Substitutions in a nanobody against Lactobacillus acyl carrier protein

The target is acyl carrier protein from Lactobacillus: MKDKLIEILKENLEIDDDTLRTINSKTILFGPLTETGFDSIDAMAYIAGLRREFNIPNDQNITLDNIISIEATTNWLKEKKYAI

The starting nanobody, numbered sequentially along its chain: QVQLVESGGGSVQAGGSLRLSCAASGRTFSIYPAAWFRQAPGKERENVAVIMWKSGKAYYAESVKGRFTISRDNAKNTVYLQMNSLKPEDTAVYYCAARVRYYDSDGNSRFKYYWGQGTQVTVSS

Nothing here is measured in the lab; all structures and outcomes are computational predictions.

1. M52->R + R99->K ranks far lower than the starting design, which remains the baseline. The binder's M52, in CDR2, rests against target E14, while R99, in CDR3, forms salt bridges with target D39 and D42 and leans on I41. The model cannot place the variant reliably, and neither substitution can be blamed alone.

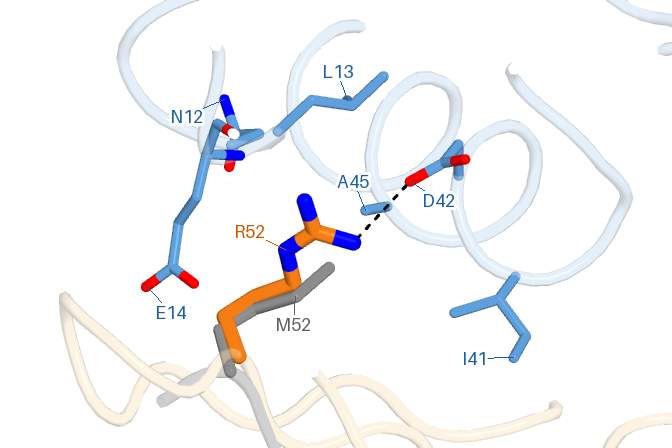
M52->R near target E14 and I41, with the old side chain gray, the new one orange and target residues blue. Dashes in these pictures mark polar contacts in a single prediction; the discussion ignores those that don't recur across predictions.

2. Y113->K, in CDR3, is predicted to be very damaging. The tyrosine hydrogen-bonds to target D39 and lies against both D39 and I41; with lysine, no dependable complex emerges. A positive charge might seem to suit an aspartate, but it apparently cannot replace the ring and hydroxyl.

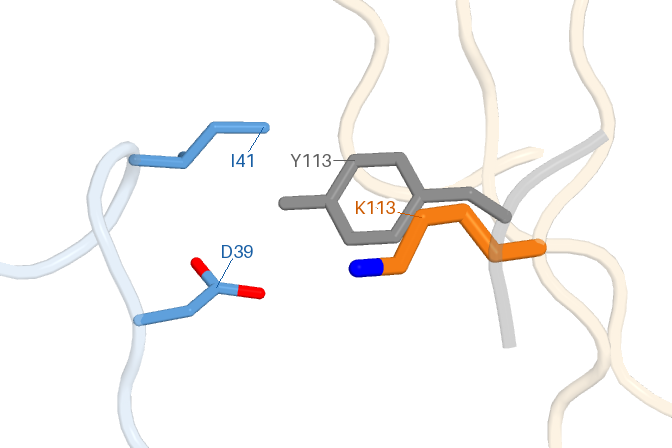
Y113->K overlaid on the baseline pose, beside target D39 and I41.

3. A34->I + K54->R ranks better and becomes the baseline. In CDR2, R54 touches target E14 and makes a backbone hydrogen bond to it, just as lysine does. Position 34, in CDR1, has no lasting target contact before or after, although framework F37 now meets target I41. A subtle repacking may help, but the contacts do not reveal which substitution matters.

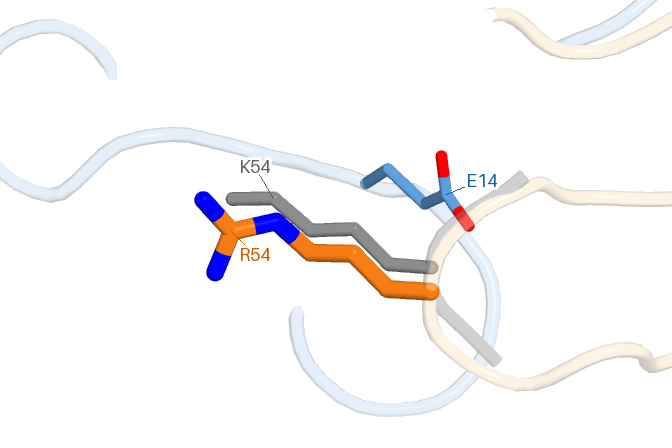
K54->R beside target E14.

4. V50->Y + N108->S ranks worse. In CDR2, V50 sits against the target's hydrophobic I41 and M44. Tyrosine keeps I41 and hydrogen-bonds to target E14, but M44 drops away, as do the binder's R54 contacts with E14 and Y113 contact with I41. In CDR3, S108 touches target E35 as asparagine does. The bulky ring may be displacing its neighbors.

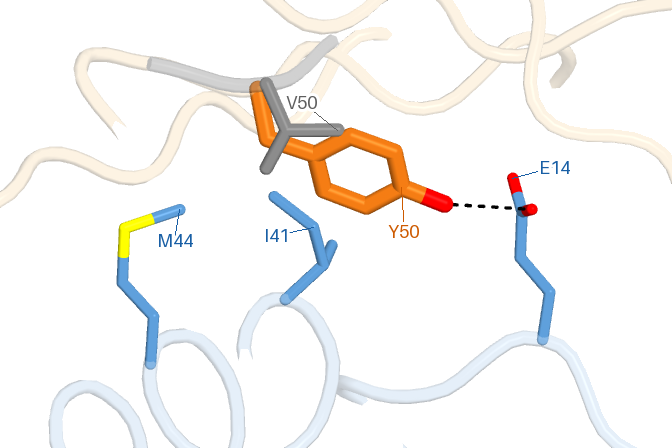
V50->Y among target E14, I41 and M44.

5. With V50->L + R110->K, the nanobody is much less likely to bind, by the model. In the baseline, V50 contacts target I41 and M44, and CDR3's R110 hydrogen-bonds to the backbone of target P32 and T34. Both substitutions look conservative, yet together they leave the binding geometry unresolved.

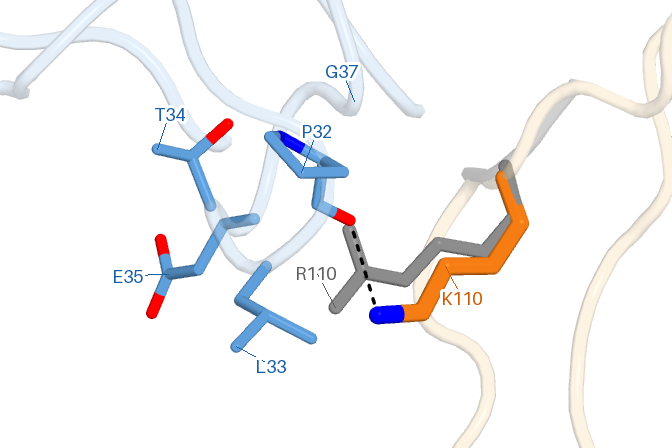
R110->K beside the target loop containing P32, L33 and T34.

6. M52->K ranks far worse. Methionine lies against target E14, and the lysine variant finds no convincing placement. Despite the nearby acid, this spot seems to suit an uncharged side chain, which would also fit the result with arginine in design 1.

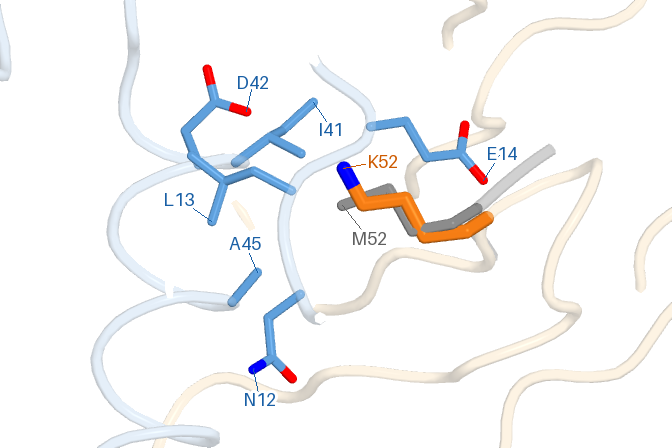
M52->K near target N12, L13, E14 and I41.

7. R99->K on its own ranks lower. Lysine keeps the salt bridges to target D39 and D42 and the contact with I41, and adds a hydrogen bond to the target's G37 backbone. Elsewhere in CDR3, however, Y103 loses its hydrogen bond to target D16, and R110 lets go of target P32 and T34. Arginine's shape may help position the whole loop.

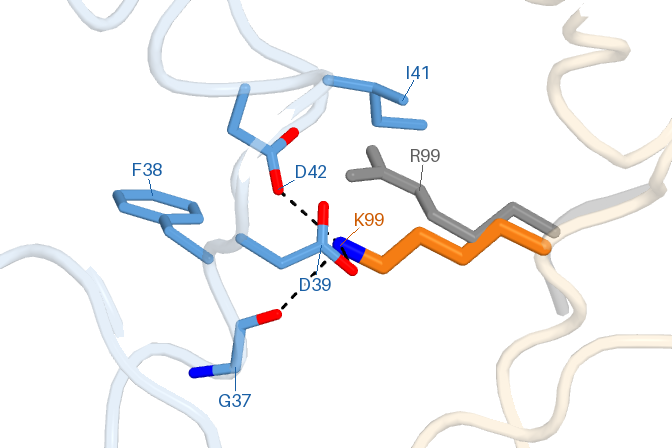
R99->K among target G37, D39, I41 and D42.

8. R99->Y + S109->G is predicted to be highly damaging. Tyrosine removes the charge that pairs with target D39 and D42. In CDR3, S109 makes a backbone-to-backbone hydrogen bond with target E35, which glycine could keep in principle, though it may loosen the loop. The modelled complex is too uncertain to show what survives.

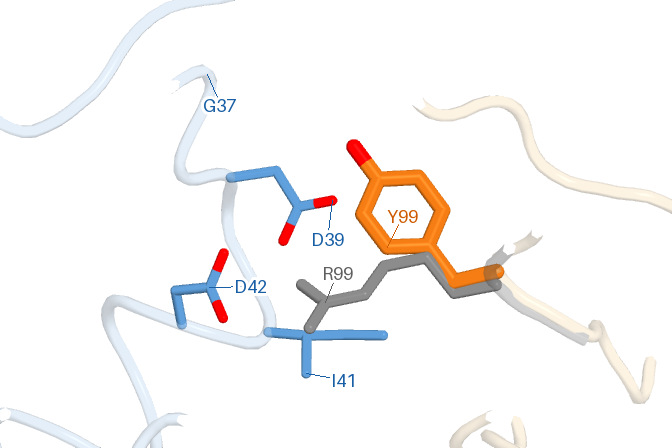
R99->Y overlaid on the baseline pose, near target D39, I41 and D42.

9. A35->M, in CDR1, ranks much lower. The binder's alanine only grazes target I41, and the methionine variant has no well-defined docking. There may simply be no room for a longer side chain here.

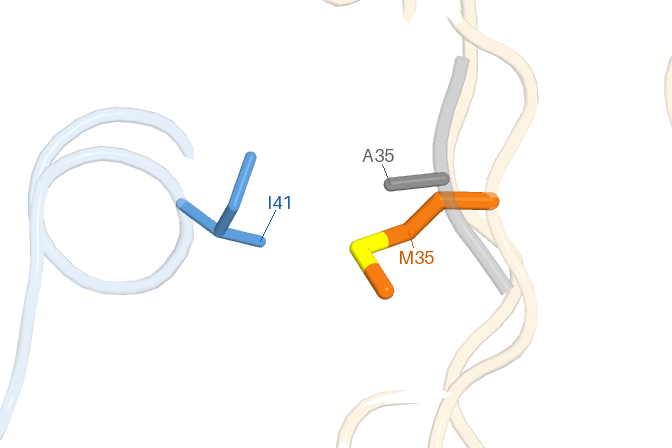
A35->M beside target I41.

10. R110->Y makes binding less likely, by the model. Arginine's hydrogen bonds to the backbone of target P32 and T34 disappear, and tyrosine finds no persistent contact in return. A long side chain tipped with hydrogen-bond donors probably suits this target loop better than a rigid ring.

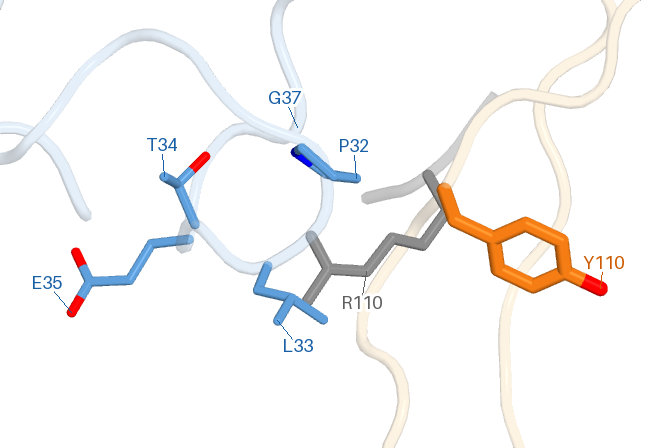
R110->Y near target P32, L33, T34 and E35.

11. S109->N + R110->N ranks far worse. N109 hydrogen-bonds to the backbone of target E35 and T36 and rests on T36, replacing serine's backbone pairing with E35. The short N110 merely brushes target P32, giving up arginine's hydrogen bonds. The new contacts, including closer packing of binder R99 with target D39, apparently do not compensate.

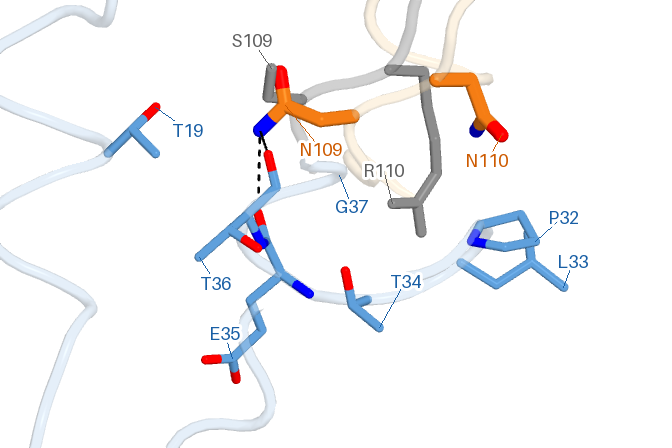
S109->N + R110->N along target P32, T34, E35 and T36.

12. R99->Y alone ranks far lower. A neutral ring cannot form arginine's salt bridges with target D39 and D42, and the model offers no trustworthy arrangement. Lysine costs less in design 7, which suggests that positive charge is the main need here, with arginine's shape adding something more.

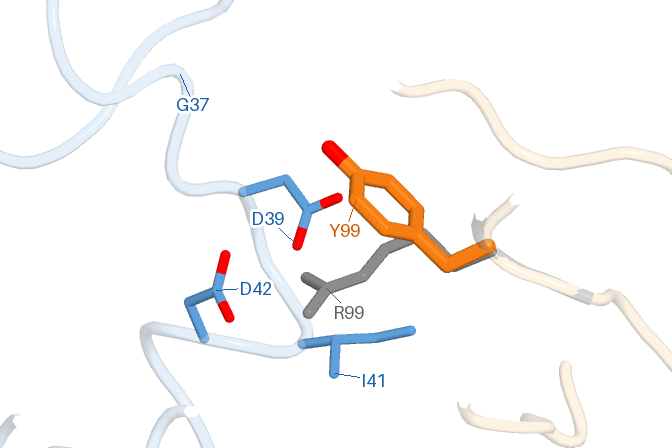
R99->Y superimposed on the baseline pose, with target G37, D39, I41 and D42.

13. V50->S + N108->H is predicted to be damaging. Both positions slip from close packing to glancing contact, S50 with target I41 and M44, and H108 with target E35. Binder R99 gains packing against target D39. A small polar serine is plausibly a poor match for the hydrophobic patch, but the histidine may share the cost.

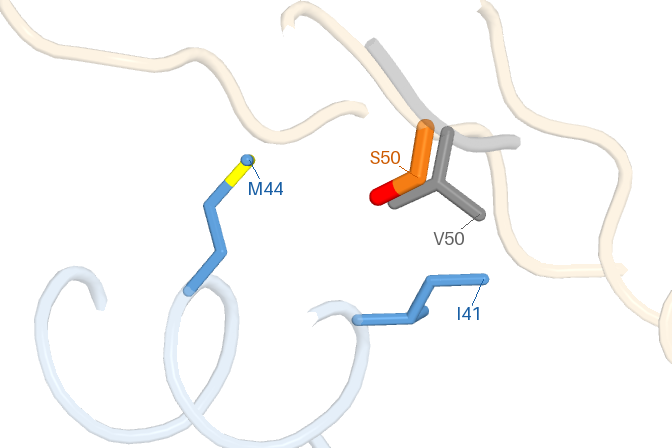
V50->S facing target I41 and M44.

14. R99->K + F111->L ranks much worse. F111, in CDR3, only skims target G37, F38, D39 and D42, around the acids that R99 engages. The variant cannot be placed with confidence. Since the drop exceeds that of R99->K alone, phenylalanine seems to matter more than its light contacts suggest, at least alongside K99.

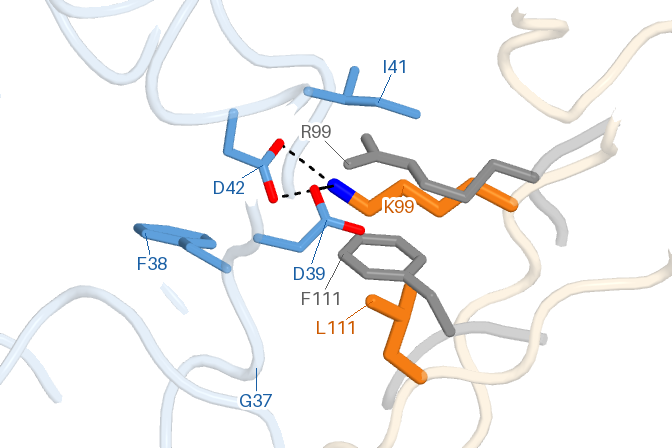
R99->K + F111->L near target G37, F38, D39 and D42.

15. P33->G + R101->K leaves the design far less likely to bind, by the model. The binder's P33, in CDR1, lightly touches target E14, and CDR3's R101 hydrogen-bonds to that residue's backbone. No clear binding mode remains. Glycine's flexibility, lysine's shorter reach or both could be responsible.

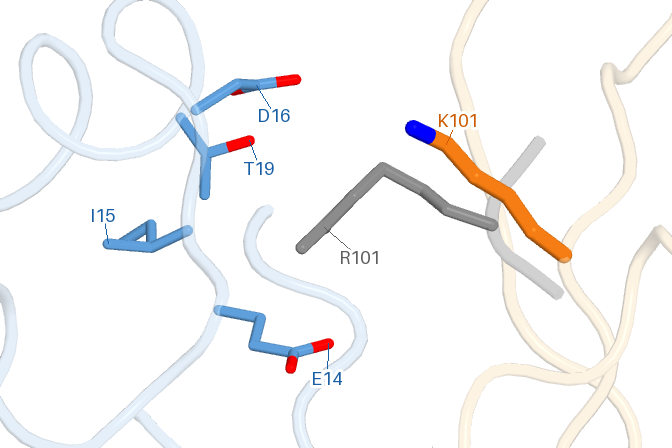
R101->K beside target E14, I15 and D16.

16. Y59->R, in CDR2, is predicted to be severely damaging. Tyrosine hydrogen-bonds to target N12 and nestles among N12, M44, A45 and A48. The arginine variant has no reliable fit, perhaps because a charged, flexible chain covers this largely nonpolar helical surface poorly.

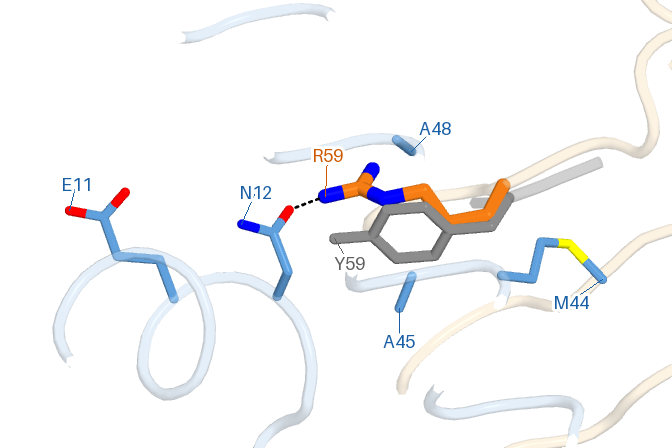
Y59->R among target N12, M44, A45 and A48.

17. P33->R + Y103->F ranks far lower. Phenylalanine lacks the hydroxyl that Y103 offers to target D16, and arginine puts a long side chain where a compact proline just reaches target E14. The resulting placement is uncertain, so the two effects cannot be separated.

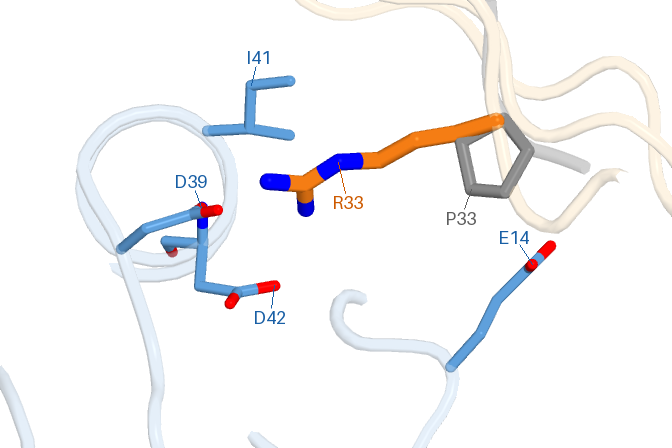
P33->R overlaid on the baseline pose, near target E14, D39, I41 and D42.

18. W53->K + R99->I ranks much worse. W53, in CDR2, lies against target E14 and hydrogen-bonds to it through the backbone. Isoleucine cannot replace R99's salt bridges to target D39 and D42, and the model settles on no convincing complex. That fits the other results at position 99, while leaving the tryptophan's own contribution unknown.

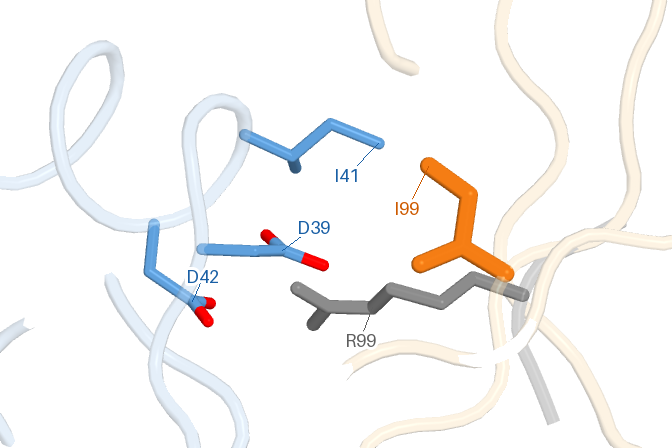
R99->I overlaid on the baseline pose, beside target D39, I41 and D42.

19. N108->R ranks higher and becomes the baseline. Arginine preserves asparagine's packing against target E35 and adds a salt bridge to it, while binder W53 gains a hydrogen bond to target E14. The likely benefit is a complementary charge at a position that already touches an acid.

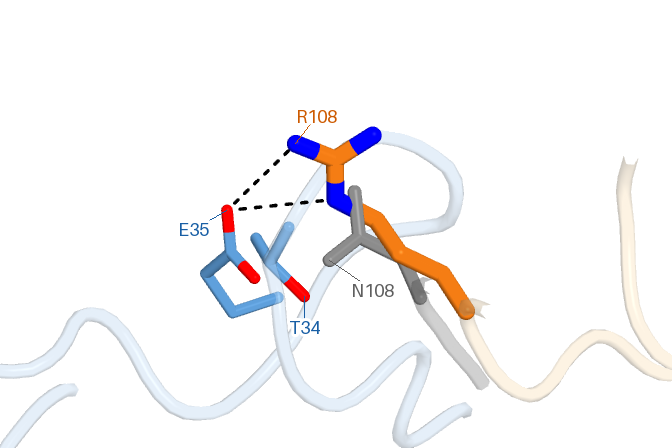
N108->R beside target T34 and E35.

The best design carries A34->I + K54->R + N108->R. It ranks far higher than the start, and its predicted interface is moderately confident. Its sequence is: QVQLVESGGGSVQAGGSLRLSCAASGRTFSIYPIAWFRQAPGKERENVAVIMWRSGKAYYAESVKGRFTISRDNAKNTVYLQMNSLKPEDTAVYYCAARVRYYDSDGRSRFKYYWGQGTQVTVSS

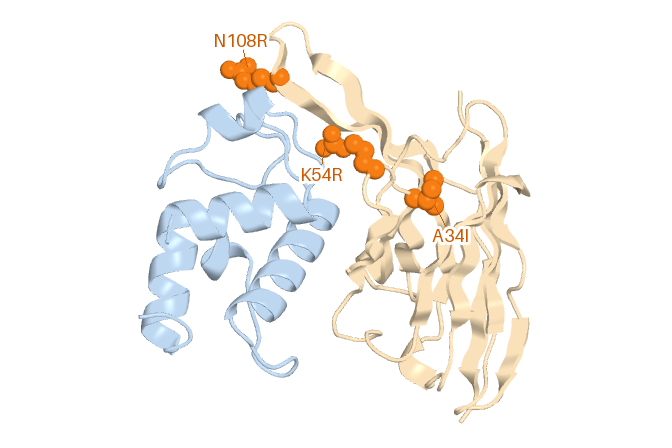
The final complex, with the target pale blue, the binder pale orange and the side chains that differ from the start as orange spheres.

The predictions favor a binder that meets this target's acidic residues with well-placed arginines. Binder R99 pairs with target D39 and D42, where even lysine falls short, and R108 pairs with target E35. R110 and R101 supply hydrogen bonds to the backbone of the target's loops.

Around those charges, the model prefers aromatic and nonpolar side chains: binder Y59 against target N12, M44, A45 and A48, Y113 against target D39 and I41, and M52 against target E14. Binder W53 and R54 also engage E14, Y103 reaches target D16, and a compact V50 covers target I41 and M44, though these positions are only tested in combination.

The predictions argue against adding positive charge merely because an acid is nearby, especially in place of binder M52 or Y113. They also disfavor trading Y59's ring for a charge, putting a long side chain at binder position 35, and replacing the arginines at 99 and 110.